Designing a minibinder against a TfoX C-terminal domain protein

The target is a TfoX C-terminal domain-containing protein from Rhodobacterales, possibly just one domain of it. Its site spans helices and loops, mixing nonpolar side chains with arginines and lysines.

Target sequence: MDNDSPLSALRNLGPAMEQAFARVGIETVGELRDLGTDAAYARLLQNGSRPHFIAFYVIEMALQGRPWNDCKGDEKAALRVRFDTLKSRNTDPDTDAFEAMMNAIGVIER

Starting 66-residue minibinder: ERMEARIFERLMEFSDRQLDKGRMNEEEADAFMEQFLERVRDYDWEKQSPEIERLLDEFMEDFENQ

Structure prediction before any mutation:
Amino acid sequence: MDNDSPLSALRNLGPAMEQAFARVGIETVGELRDLGTDAAYARLLQNGSRPHFIAFYVIEMALQGRPWNDCKGDEKAALRVRFDTLKSRNTDPDTDAFEAMMNAIGVIER
Amino acid sequence: ERMEARIFERLMEFSDRQLDKGRMNEEEADAFMEQFLERVRDYDWEKQSPEIERLLDEFMEDFENQ
């Protein structure tokens, strides 16, 4: 896999992920590989991507050259810990709570 | 285009749509996708792609009808 290849050349990744990463300046396999999964996914979260655990480990498995449905057991559990850490550091403190607060302020007009 | 990428993108697109409608929360979306993966884990994704796609259609339809 050449470093200049588009992200869709990696296993697991298709046009939607390619577009999402392009919006944050990650366009090639080399760029994604150089950043690593955690930094690349943090950029997606910082730019409004909804946190999905499966998307996180899809990226990690793609960089390892493995199909994402191979992710299981202790490996998957370790990836969950990494994902949860990234989520807590790179999104508003609980997006649902923030939205609920904004709705309460707007909806509960007294 | 690899089946893995296609299935992942279909699952994500459906789950995000249900999140937008308020029919799932983030935890439920993760669980939905993982349940489908478990259902098809033993399938040969290269040889059984029409079956996997049909099962995904069915899985999504079942959710929408609950």

All structures and effects on binding are a prediction model's presumably reasonable guesses, not measurements. Each mutant is made from the running best, initially the starting design, and compared with it. Target residues are labelled as such; all others are the binder's.

1. Neither Arg2, in a loop, nor Ile52, in helix 3, steadily contacts the target. What does R2N+I52V do? Result: Predicted affinity is about the same. Asn2 hydrogen-bonds to the backbone of target Asn12 and Leu13, apparently to little net benefit, and Val52 stays off the interface.

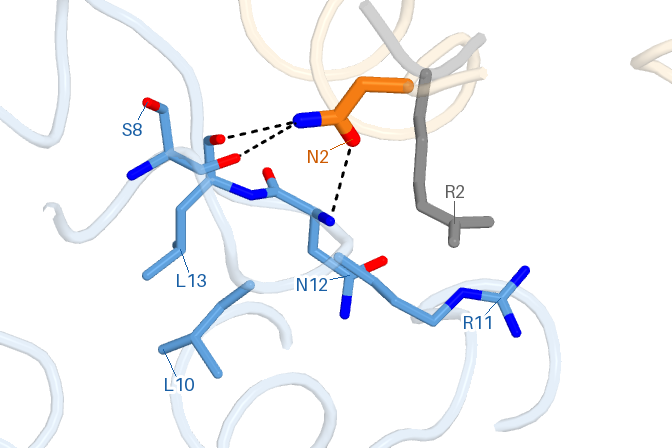
R2N near target Asn12 and Leu13, with the old side chain gray, the new one orange and target residues blue. In every panel, a dashed line is a polar contact in that particular model; a bond that most other predictions lack is treated as absent in the text.

2. Asp16 in helix 1 forms a salt bridge with target Arg50 and a hydrogen bond with target His52, while Asp30 in helix 2 pairs with target Arg80. How does D16P+D30T fare? Result: Predicted affinity is far lower. Both new residues only graze the target. Losing the salt bridges probably hurts, and proline may distort helix 1.

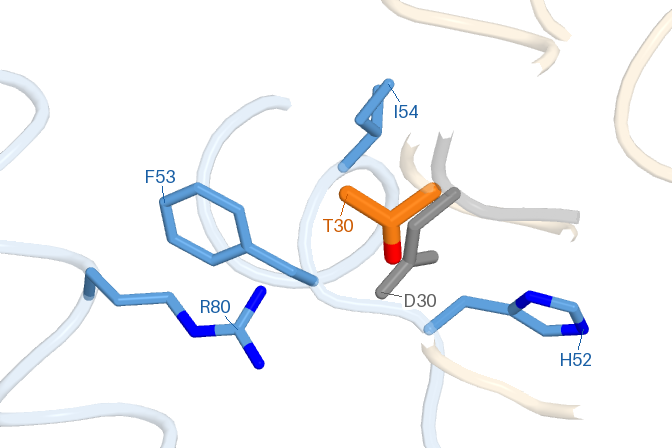
D30T beside target Phe53, Ile54 and Arg80.

3. Arg2 has no steady partner, while Phe8 in helix 1 nestles among target Met17, Ile54, Ala55, Val58 and Trp68. What follows from R2E+F8D? Result: The mutant has lower predicted affinity. Glu2 makes no lasting contact, and Asp8 retains only target Ile54. A short, charged group in a nonpolar pocket is the likely cause, though the substitutions are not tested separately.

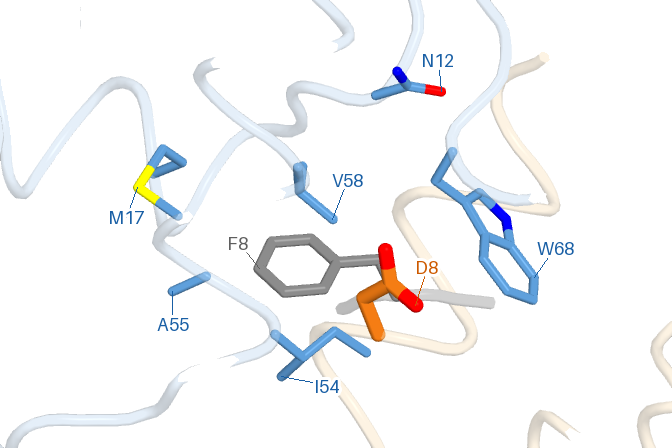
F8D among target Met17, Ile54, Val58 and Trp68.

4. In helix 1, Ala5 rests against target Asn12 and Leu13, and Leu11 brushes target Trp68. What happens with A5L+L11K? Result: Predicted affinity is far lower. The binder cannot be placed reliably, so contacts offer no explanation. Leucine might crowd the target loop, or lysine might unsettle the binder's core.

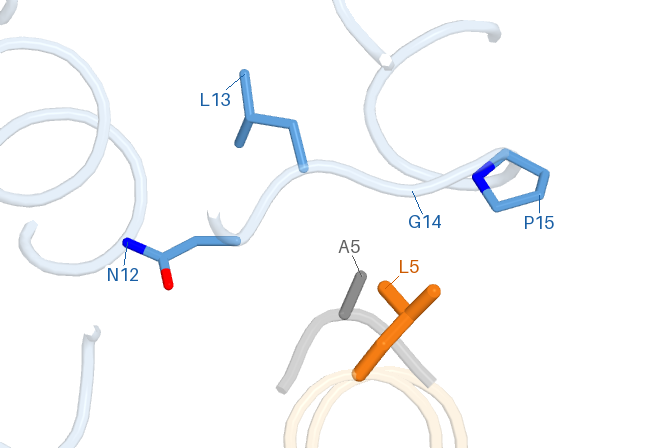
A5L beside target Asn12, Leu13 and Gly14.

5. Asp16 bonds with target Arg50 and His52, and Leu37 in helix 2 leans on target Trp68. How does D16Y+L37W compare? Result: It gives far lower predicted affinity. Trp37 reaches target Ile54 and Trp68, while Tyr16 lies against target Arg50 without the former polar bonds. That loss, the added bulk or both may be responsible.

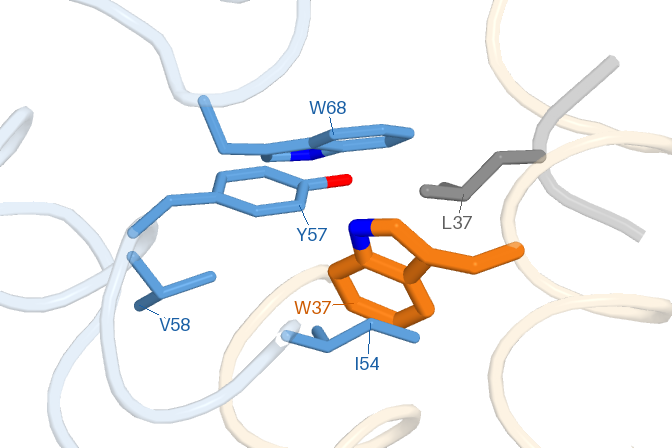
L37W near target Ile54 and Trp68.

6. Leu11 lightly touches target Trp68, and Leu37 sits against the same ring. What is the effect of L11H+L37I? Result: Predicted affinity hardly moves. His11 has no steady contact, and Ile37 still meets target Trp68, suggesting that a similarly sized aliphatic side chain serves here.

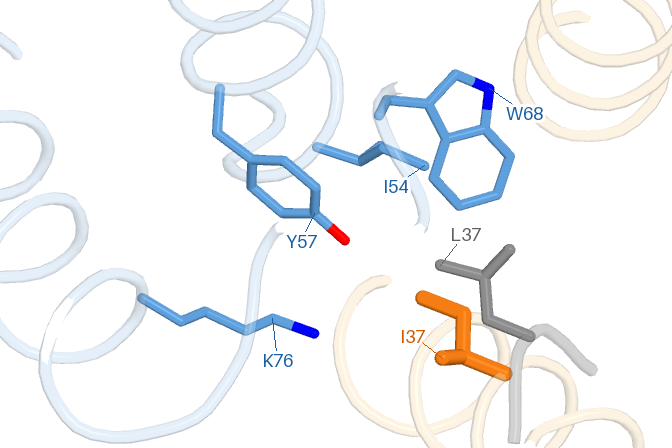
L37I near target Ile54, Tyr57 and Trp68.

7. Leu19 in helix 1 lies along target Arg50, and the loop residue Trp45 contacts target Trp68 and Asn69. What does L19I+W45F bring? Result: Predicted affinity is higher, and this mutant becomes the running best. Ile19 keeps its contact with target Arg50, while Phe45 touches only target Trp68. A subtly better fit is plausible, but the contacts do not clearly explain the gain, and neither substitution can be credited alone.

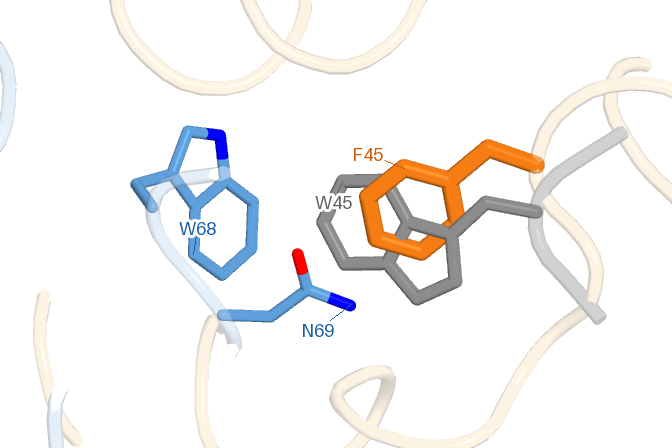
W45F beside target Trp68 and Asn69.

8. Met12 in helix 1 touches target His52, and Asp16 bonds with target Arg50 and His52. How does M12F+D16N do? Result: Predicted affinity is lower. Phe12 still meets target His52, and Asn16 hydrogen-bonds to both old partners. The salt bridge is gone, however, which may account for the decline.

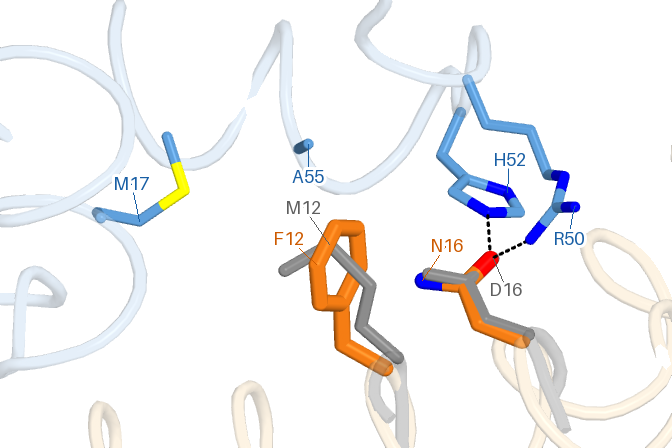
M12F+D16N beside target Arg50 and His52.

9. The loop residue Arg41 hydrogen-bonds to and rests against target Asn69, near the like charge of target Lys76. What comes of R41K? Result: This mutant's predicted affinity is lower. Lys41 holds no steady contact. Since the charge is unchanged, arginine's reach and hydrogen-bonding guanidinium group probably matter.

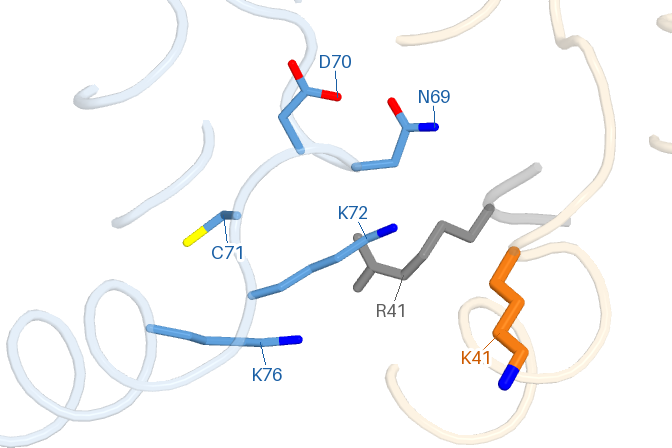
R41K near target Asn69 and Lys76.

10. In helix 2, Glu26 touches target Arg50 and Pro51 and forms a salt bridge with target Lys87, while Met33 contacts target His52 and Ile54. What does E26M+M33L do? Result: The pair lowers predicted affinity. Met26 gains contact with target His52 but has no salt bridge, and Leu33 keeps only target Ile54. Removing an acid from this basic surface is a plausible cause.

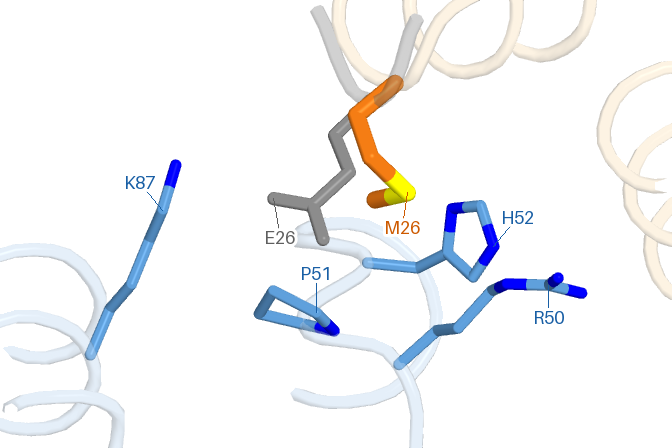
E26M among target Arg50, Pro51, His52 and Lys87.

11. Glu9 in helix 1 hydrogen-bonds to the backbone of target Gly14, Ala16 and Met17. How does E9N fare? Result: Predicted affinity comes out lower. Asn9 only skims those residues. Backbone NH groups at the start of a helix welcome a carboxylate, and the shorter, neutral asparagine probably cannot take its place.

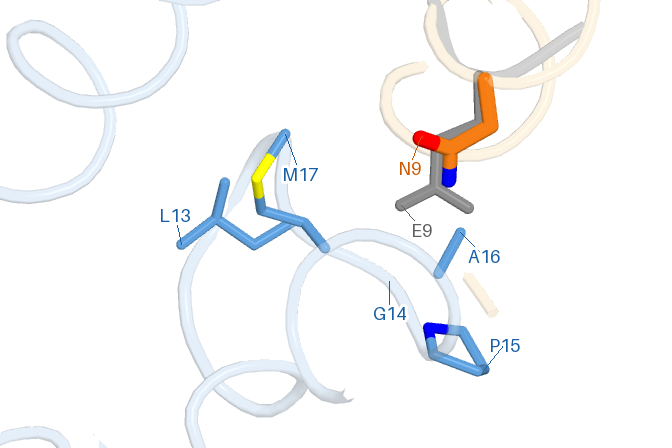
E9N beside target Gly14, Ala16 and Met17.

12. Asp16 pairs with target Arg50 and hydrogen-bonds to target His52. What happens with D16N alone? Result: Predicted affinity is lower. Asn16 hydrogen-bonds to both but makes no salt bridge. Because the two side chains are nearly the same size, this points to the charge, which fits the other mutants at this position.

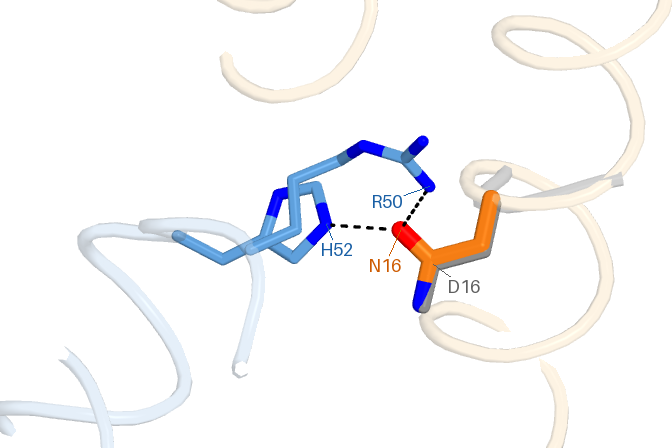
D16N with target Arg50 and His52.

13. Glu26 lies against target Arg50 and Pro51 and pairs with target Lys87. What is the effect of E26W? Result: The substitution lowers predicted affinity. Trp26 spreads over target Arg50, Pro51 and His52. As with methionine, added nonpolar contact seems a poor exchange for the negative charge.

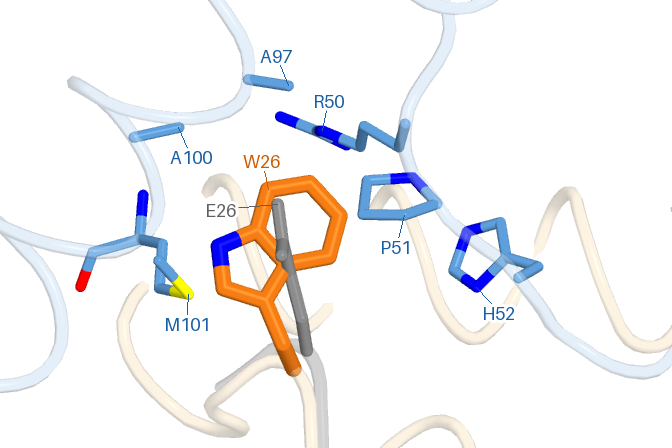
E26W near target Arg50, Pro51 and His52, with the old binder overlaid on the new pose.

14. Glu4 in helix 1 pairs with target Arg11 and contacts target Trp68, while Glu26 meets target Arg50, Pro51 and Lys87. How does E4R+E26D compare? Result: Predicted affinity is essentially unchanged. Arg4 keeps target Trp68, touches target Pro67 and hydrogen-bonds to target Asn69. Asp26 makes only glancing contacts, without a salt bridge. A nearby negative charge may suffice at position 26, or the substitutions may offset each other.

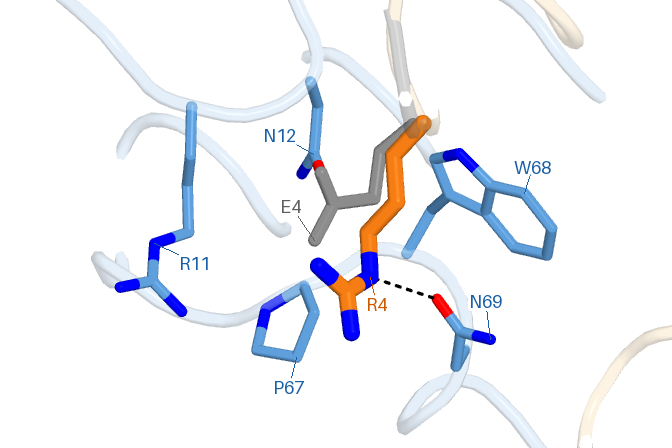
E4R among target Arg11, Pro67, Trp68 and Asn69.

15. Ile19 rests on target Arg50. What follows from I19Y? Result: There is little change in predicted affinity. Tyr19 rests on the same arginine, which seems to accept either an aliphatic or an aromatic neighbour.

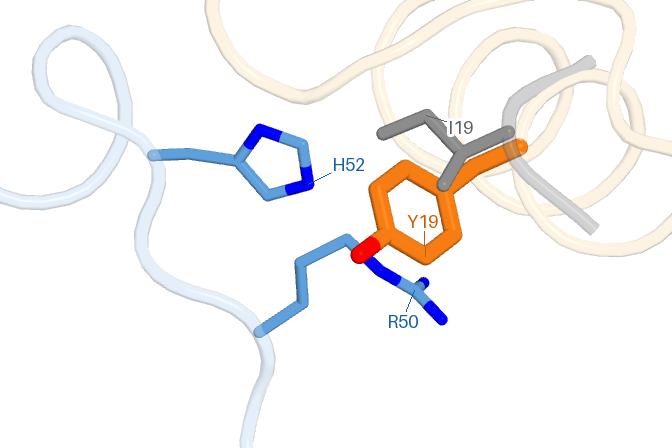
I19Y near target Arg50 and His52.

16. In the running best, Asp30 hydrogen-bonds to target His52. What does D30P do? Result: Predicted affinity is far lower. Pro30 has no steady contact, and Glu26 switches its salt bridge from target Lys87 to target Arg50. Proline lacks a backbone NH, so it probably disturbs helix 2 besides removing an acid.

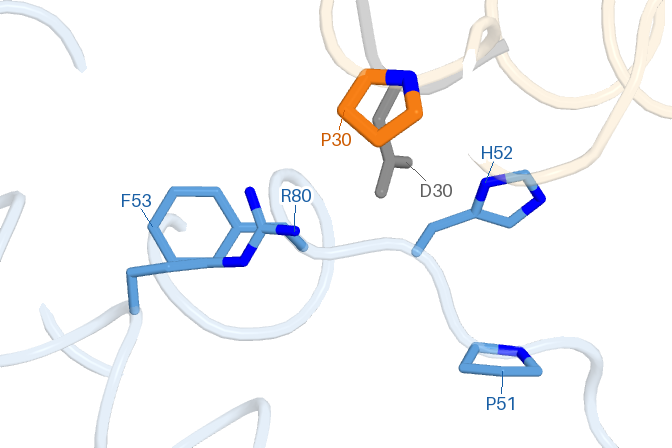
D30P near target His52, Phe53 and Arg80.

17. Met33 lies against target His52 and Ile54. How does M33Q fare? Result: With higher predicted affinity, this mutant becomes the running best. Gln33 keeps contact with target Ile54 and adds a hydrogen bond to target His52. Similar reach with a polar tip likely suits this spot. Elsewhere, Phe8 regains contact with target Trp68, and Glu4 loses its salt bridge.

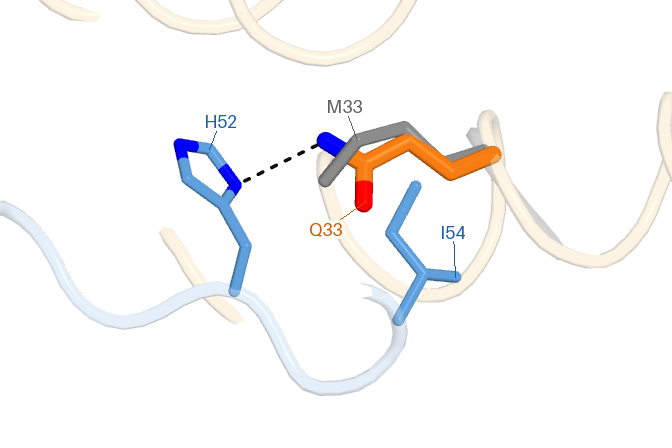
M33Q beside target His52 and Ile54, with the old binder overlaid on the new pose.

18. Glu4 now touches only target Trp68, and Ala5 grazes target Asn12, Leu13 and Gly14. What comes of E4S+A5H? Result: Predicted affinity stays about level. Ser4 makes only faint contact, while His5 settles against target Leu13 and Gly14. This end of helix 1 appears fairly tolerant.

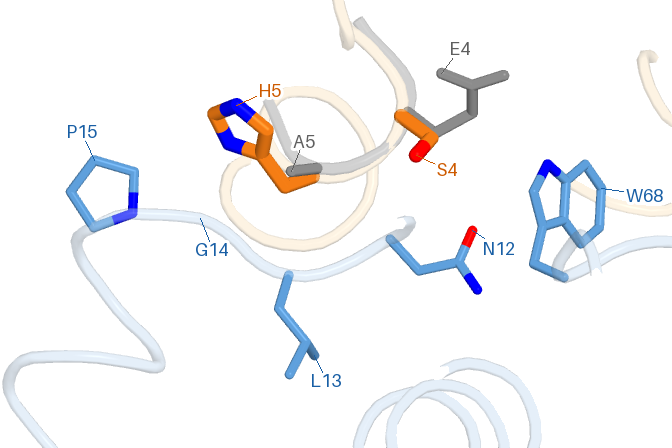
E4S+A5H near target Asn12, Leu13, Gly14 and Trp68.

19. Phe8 contacts target Asn12, Ile54, Val58 and Trp68, and Asp16 bonds with target Arg50 and His52. What happens with F8D+D16Q? Result: Predicted affinity is far lower. No dependable bound arrangement emerges, plausibly because a nonpolar anchor and a salt bridge are removed together.

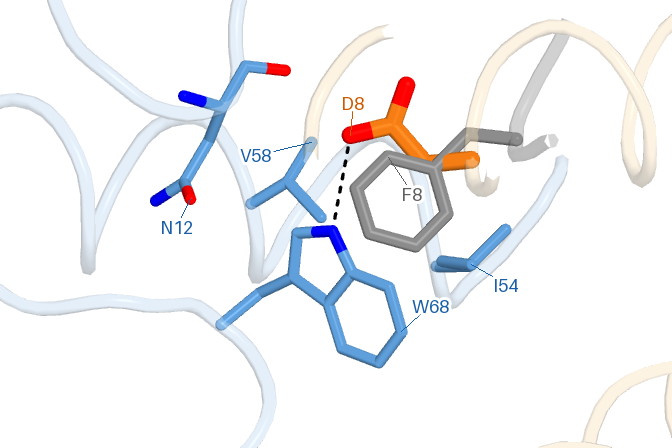
F8D among target Asn12, Ile54, Val58 and Trp68.

The overall best is mutant 17, which carries L19I+W45F+M33Q. Its interface is confidently modelled, and its predicted affinity is far higher than the starting design's.

Final sequence: ERMEARIFERLMEFSDRQIDKGRMNEEEADAFQEQFLERVRDYDFEKQSPEIERLLDEFMEDFENQ

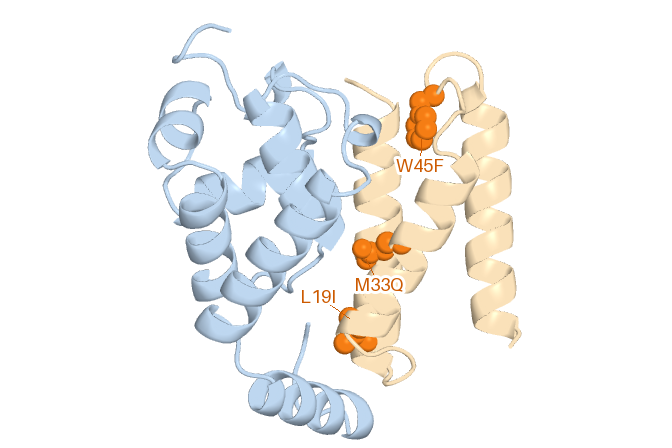
The final complex, with the target pale blue, the binder pale orange and the L19I+W45F+M33Q side chains as orange spheres.

The predictions favor a nonpolar centre bordered by acids. At the centre, aromatic Phe8 and aliphatic Leu37 meet target Ile54 and Trp68, supported by Met12 and Phe45. Gln33 adds a polar tip for target His52. Ile19, favored jointly with Phe45, covers target Arg50, though tyrosine serves about equally.

Around this centre, single substitutions support aspartate at 16 for target Arg50 and His52, glutamate at 9 for the backbone around target Ala16, acids at 26 and 30 near target Lys87 and Arg80, and arginine at 41 for target Asn69. Asp20, Glu34 and Glu38 also form modelled salt bridges but are untested. Positions 2 and 4 appear permissive.

The predictions argue against proline in the interface helices, neutral replacements for the acids at 9, 16, 26 and 30, and lysine at 41. Charge at 8, tryptophan at 37 and A5L+L11K also look unfavorable, although that evidence comes only from paired substitutions.